# Mutating a nanobody against the DDB_G0293800 bromodomain

The target is the bromodomain of *Dictyostelium discoideum* ankyrin repeat, bromo and BTB domain-containing protein DDB_G0293800.

Target sequence: SMNEKNLTFCKGLINGMFKKKTSLAFQRPVDPLAEGIPDYFDVIKHPMDLGTIKGKLDNNGYSTIKDFAADVRLMFENALTYNADSSPVWKHAKTLLNAFDQKFLQN

Starting nanobody, numbered sequentially: EVQLVESGGGLVQAGGSLRLSCAASGFTVSSYNMGWYRQAPGKQRVVVASIASSGSTLYPDSVKGRFTISRDNAKNTVYLQMNSLKPEDTAVYYCAKITRTDGYVTTHWGQGTQVTVSS

Co-folded model of the target and the binder:
Amino acid sequence: SMNEKNLTFCKGLINGMFKKKTSLAFQRPVDPLAEGIPDYFDVIKHPMDLGTIKGKLDNNGYSTIKDFAADVRLMFENALTYNADSSPVWKHAKTLLNAFDQKFLQN
Amino acid sequence: EVQLVESGGGLVQAGGSLRLSCAASGFTVSSYNMGWYRQAPGKQRVVVASIASSGSTLYPDSVKGRFTISRDNAKNTVYLQMNSLKPEDTAVYYCAKITRTDGYVTTHWGQGTQVTVSS
């Protein structure tokens, strides 16, 4: 379910992520042409980003809090899949995902 | 030394076609992501075609269906086939070698070739 309390919680999590510099790579959809990675969509079939998630939250796009969490996890898992584990983007995704999971489980 | 030499530009009527070539030396084109970019006067250089080392291609909507990037690995050459040309396609076209290392993108450019599309 996505009652007003849960929606406020989800918005708080997303807004908190936007404030972190480690989230910069996730704030807008990956643009493979602009970023010089034309194979991105061969690897990542279901893109996701913070801007899209926030837009869905603002427009009642999640029927349940679990659907919201699935999109957040998809976003970070895409980065863990596409990027090398030595890269800054991979490390940022791992850290942010772990923090999200801890905060989400506490609610 | 990495070198990229574009050729095939010129003046063409709207609706016409041109094929640009990019002869590469100092590296193997199939080992890198390669692209074609264009720059109109007073504007930023923008990508119009990209080909991954895997062979996968991407295009912006403005040229999709009209432009095709390809490569000939035996000749170490990248091509841009441009069909149904419009005056808006007028620009200097640049071949680019794109290197991505741990999230950083480094680009080597050719000198460019002028394409002018008249109505």

All structures and binding outcomes here are computer predictions, not measurements.

## 1. S56N+L58M

What affinity change is expected from S56N+L58M, with the starting nanobody as parent?

A large decrease. In the parent's CDR2, S56 hydrogen-bonds to target D42, and L58 rests against target P32, L33 and P38. The candidate has no reliable pose, and the two mutations' effects cannot be separated.

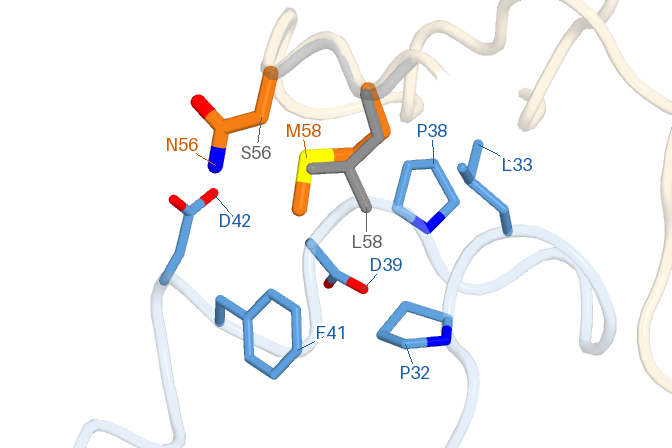
S56N+L58M overlaid on the parent's pose near target L33, P38 and D42, with old side chains gray, new ones orange and target residues blue. Throughout, dashed lines are the polar contacts of just the one model drawn; some don't hold up in repeat predictions, and the text doesn't count them.

## 2. N33D+Y59H

Which word describes the predicted binding consequence of N33D+Y59H?

Decline, and a steep one. N33 in CDR1 hydrogen-bonds to the target's G36 backbone and touches its P38, while binder Y59 only grazes target L33. No dependable pose remains, perhaps because aspartate lacks asparagine's hydrogen-bond donor.

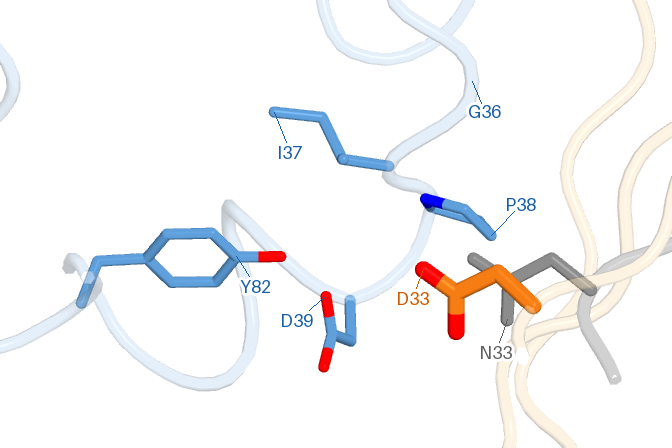
N33D beside target G36, P38 and D39.

## 3. S50T+L58F

Is S50T+L58F predicted to bind less or more avidly than the parent?

Far less avidly. Both original CDR2 residues lie against target P38. Both replacements are larger and the candidate cannot be placed with confidence, which suggests crowding by either or both.

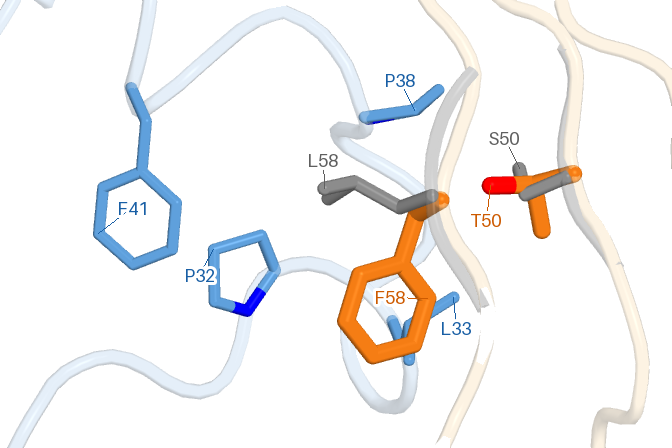
S50T+L58F overlaid on the parent's pose near target P32, L33 and P38.

## 4. A52Y+T99S

Claim: A52Y+T99S is a better predicted binder than the parent. Agree or disagree?

Disagree; it is predicted to bind far worse. Binder A52 touches target P38, whereas T99 in CDR3 has no stable contact. The pose becomes uncertain, possibly because tyrosine needs more room than alanine's site offers.

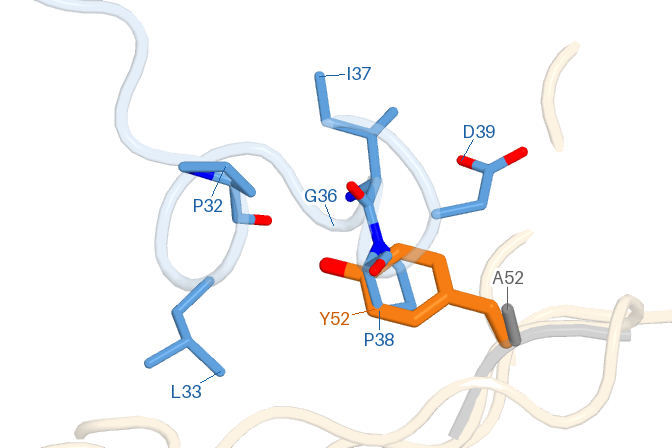
A52Y overlaid on the parent's pose near target P38 and D39.

## 5. S50W

What is the expected affinity change for S50W?

A large decrease. This mutation alone leaves no trustworthy pose. The binder's small serine sits against target P38, where a bulky indole probably cannot fit.

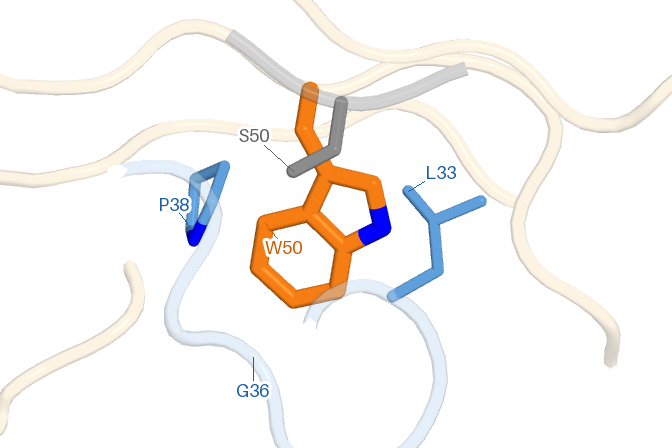
S50W beside target L33, G36 and P38.

## 6. A52L+L58H

What does A52L+L58H mean for predicted binding?

Decline, by a wide margin. Both parent residues contact target P38, and the candidate finds no convincing pose. Extra bulk at binder position 52 or a polar ring at the hydrophobic position 58 could be responsible.

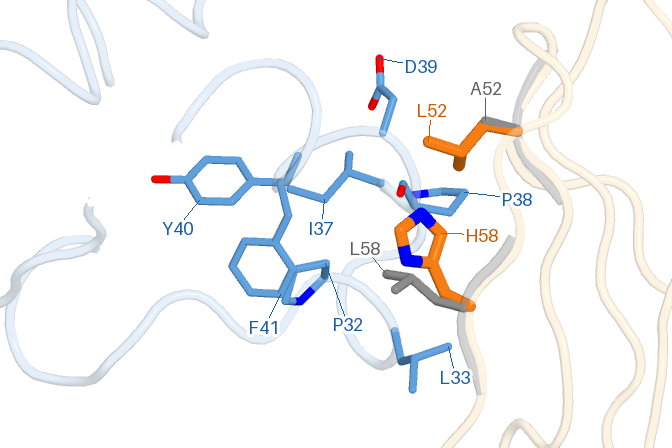
A52L+L58H overlaid on the parent's pose near target P32, L33 and P38.

## 7. I98L+T101W

Is I98L+T101W expected to bind less or more avidly than the parent?

More avidly, so it becomes the parent. In CDR3, L98 keeps isoleucine's contact with target G36, and W101 reaches target P88 where threonine had no lasting partner. Binder S56, D102 and V105 also gain contacts with target D39, P88 and E35, respectively. Aromatic rings pack well against proline, a plausible explanation, although neither mutation is tested alone.

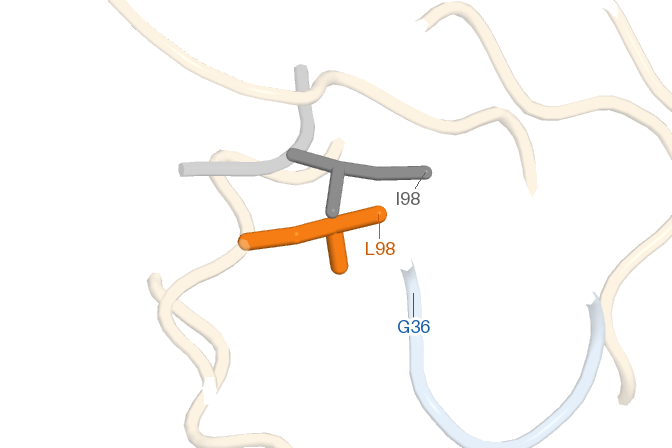
I98L beside target G36.

## 8. L58M

Claim: L58M improves on the new parent's predicted binding. Agree or disagree?

Disagree; predicted binding is far weaker. Leucine nestles against target P32, L33 and P38, but methionine yields no reliable pose. Both are hydrophobic, so leucine's particular shape seems to matter.

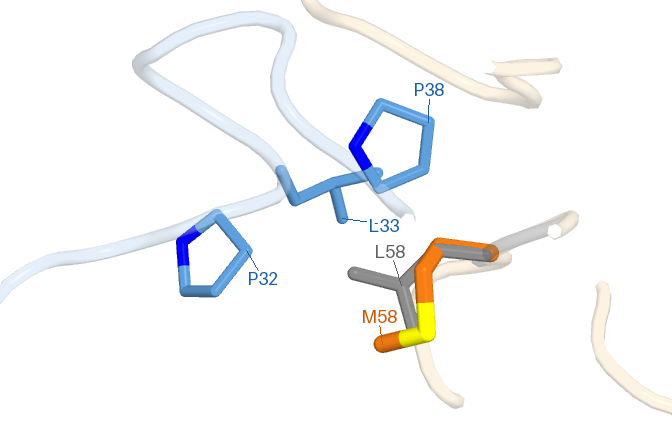
L58M overlaid on the parent's pose near target P32, L33 and P38.

## 9. A52R+V105W

How is affinity expected to change with A52R+V105W?

It falls sharply. Parent A52 contacts target P38 and D39, and parent V105 contacts target E35. Arginine could in principle pair with D39, yet no credible pose emerges. Either replacement may be too large.

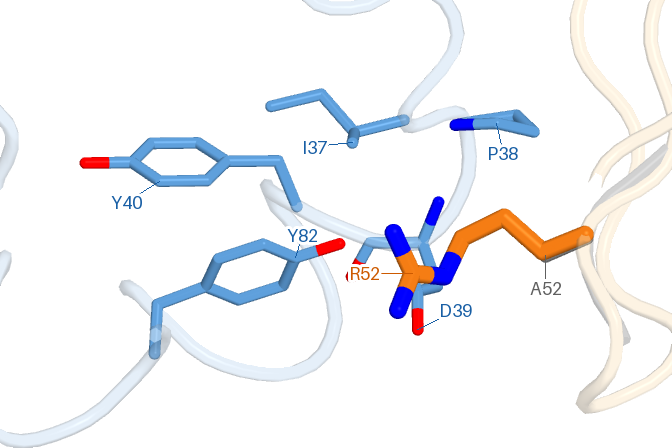
A52R overlaid on the parent's pose near target P38 and D39.

## 10. S50Y+S56N

Which word sums up the modelled binding effect of S50Y+S56N?

Decline. Where binder S50 touched only target P38, Y50 also meets target G36 and L33, hydrogen-bonding to the latter's backbone. Binder N56 keeps the hydrogen bond to target D42. However, the pose shifts: despite gains elsewhere, binder N33 and L98 lose their hold on target G36, and binder R100 loses its salt bridge to target E35. The new contacts apparently do not repay those losses.

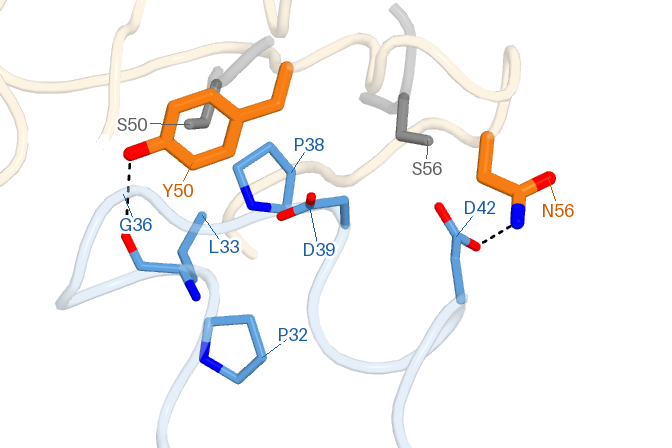
S50Y+S56N beside target L33, G36, P38 and D42.

## 11. V105L

Is V105L modelled as binding less or more avidly than the parent?

More avidly, and it is carried forward. Both side chains lie against target E35, so the contacts do not explain the gain. The longer leucine may simply fit more snugly.

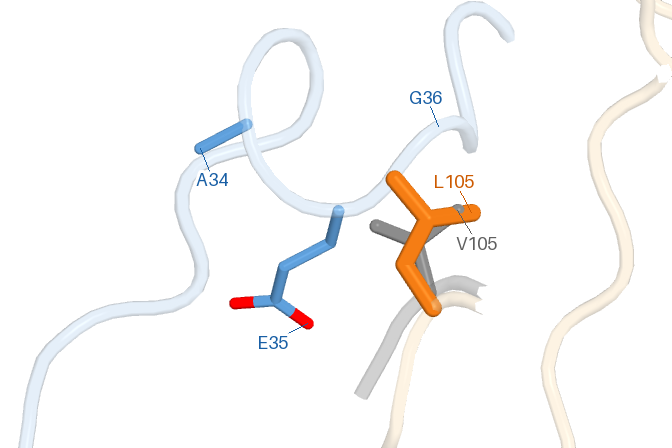
V105L beside target A34, E35 and G36.

## 12. L105K

Claim: L105K is expected to bind better than the parent. Agree or disagree?

Disagree; it is expected to bind much worse. Leucine's contact with target E35 disappears, and lysine finds no steady partner despite its complementary charge. Binder W101 also leaves target P88, and binder D102 loses a hydrogen bond to target H92. Nonpolar packing seems more useful here than charge.

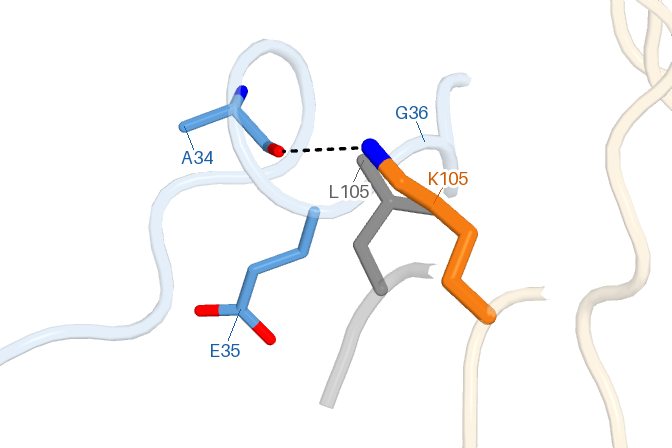
L105K beside target A34, E35 and G36.

## 13. T57A+L58V

What affinity change is predicted for T57A+L58V?

A large decrease. Binder V58 retains target L33 and P38 but not P32, and A57 loses threonine's faint touch on P38. The pose shifts, and binder D102 no longer bonds to target H92. Valine may be too short, though its effect is not isolated.

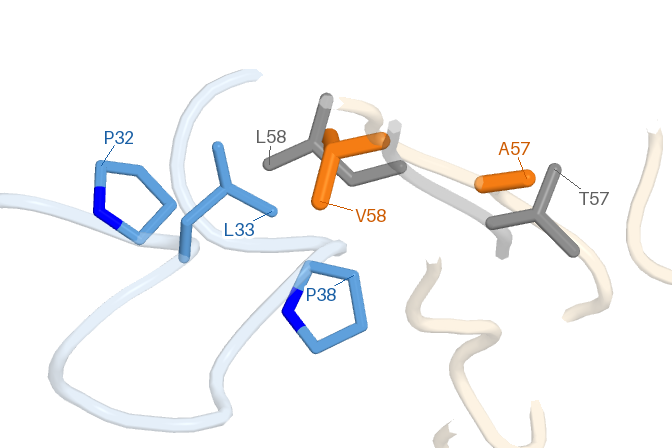
T57A+L58V beside target P32, L33 and P38.

## 14. S54D

What is the predicted binding consequence of S54D?

Decline, and a severe one. Binder S54 only brushes target D39, yet aspartate here leaves the pose unresolved. Repulsion between the two carboxylates is a likely cause.

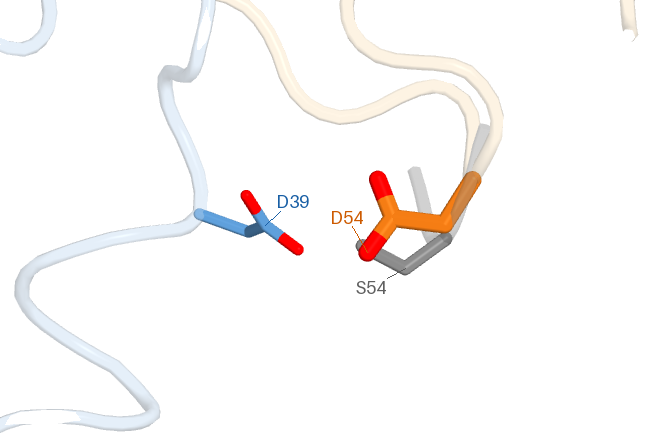
S54D beside target D39.

## 15. T57Y

Does the prediction have T57Y binding less or more avidly than the parent?

Less avidly. Threonine and tyrosine both just skim target P38, so the effect looks indirect. Binder R100 trades its hydrogen bond to target N83 for one to the E35 backbone, while binder W101 and D102 lose their respective links to target P88 and H92.

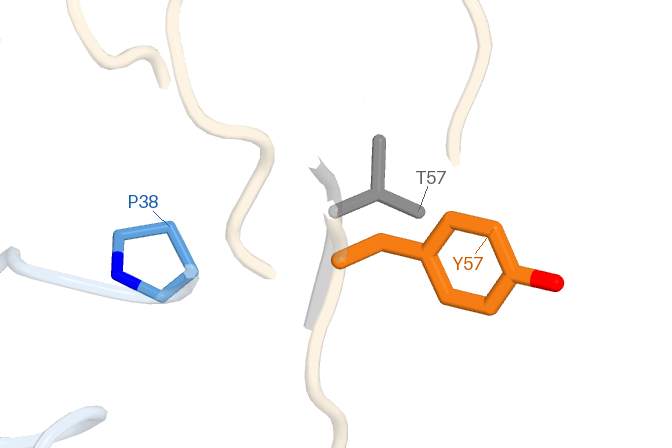
T57Y beside target P38.

## 16. S56D+Y104F

Claim: S56D+Y104F beats the parent in predicted binding. Agree or disagree?

Disagree; it fares far worse. Parent S56 touches target D39 and hydrogen-bonds to target D42, while parent Y104 hardly reaches target L24. The candidate has no dependable pose, plausibly because the new aspartate faces two acidic residues, though Y104F may contribute.

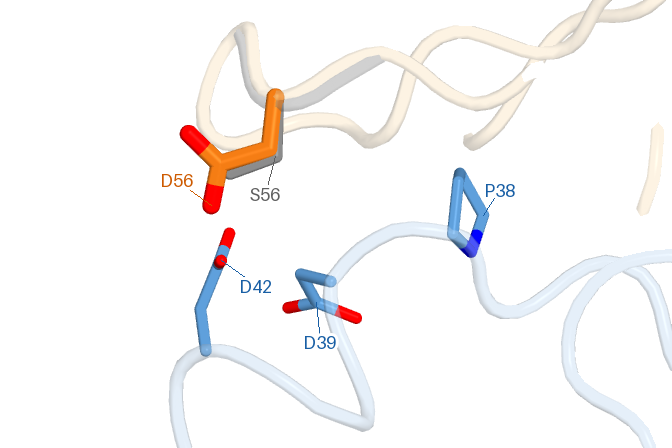
S56D overlaid on the parent's pose near target D39 and D42.

## 17. S53T+T107P

What is the expected affinity change for S53T+T107P?

An increase, making this candidate the parent. Neither position holds a steady target contact before or after, so contacts offer no explanation. An effect on loop shape or stiffness is possible.

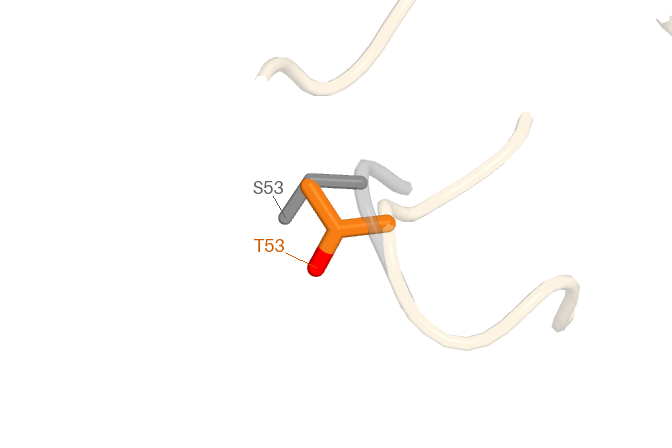
S53T, with no target residue near enough to draw.

## 18. N33Q+L105V

Which word captures the computed binding effect of N33Q+L105V?

Decline, and a large one. No reliable pose remains. Glutamine lengthens the side chain that bonds to the target's G36 backbone and may misalign that bond, while L105V undoes an earlier gain beside target E35.

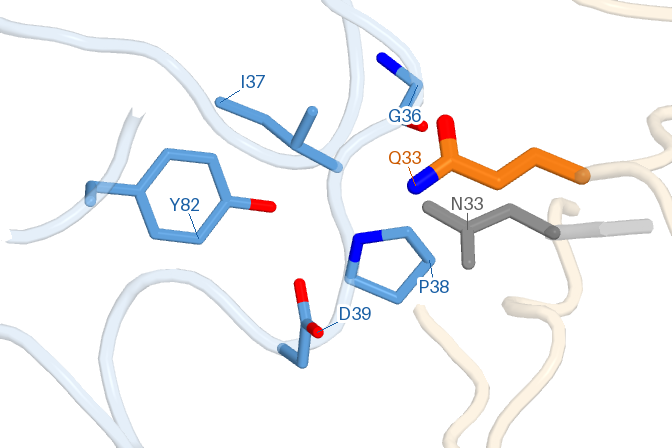
N33Q beside target G36, P38 and D39.

## What the target wants

The best design is candidate 17, which carries S53T+I98L+T101W+V105L+T107P and is predicted, with a confident pose, to bind far better than the start.

Final sequence: EVQLVESGGGLVQAGGSLRLSCAASGFTVSSYNMGWYRQAPGKQRVVVASIATSGSTLYPDSVKGRFTISRDNAKNTVYLQMNSLKPEDTAVYYCAKLTRWDGYLTPHWGQGTQVTVSS

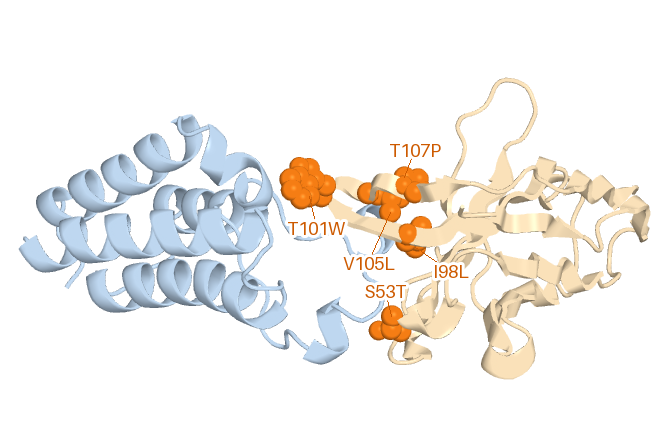
The final complex, with the target pale blue, the binder pale orange and side chains that differ from the start as orange spheres.

The predictions favor preserving the close fit around target P38: binder N33 bonding to the target's G36 backbone, small side chains at 50 and 52, and leucine at 58. Framework V47 and P60 cover target L33, and the neutral binder S56 bonds to target D42.

In CDR3, they favor hydrophobic packing, with L105 against target E35 and, as a jointly tested pair, L98 and W101 against target G36 and P88. Binder R100 adds a salt bridge to target E35 and a hydrogen bond to target N83.

On the binder, the predictions argue against bulk at 50, replacing L58, tyrosine at 57, lysine at 105 and aspartate at 54. Paired mutations also caution, less directly, against changing N33, enlarging A52 or placing an acid at 56.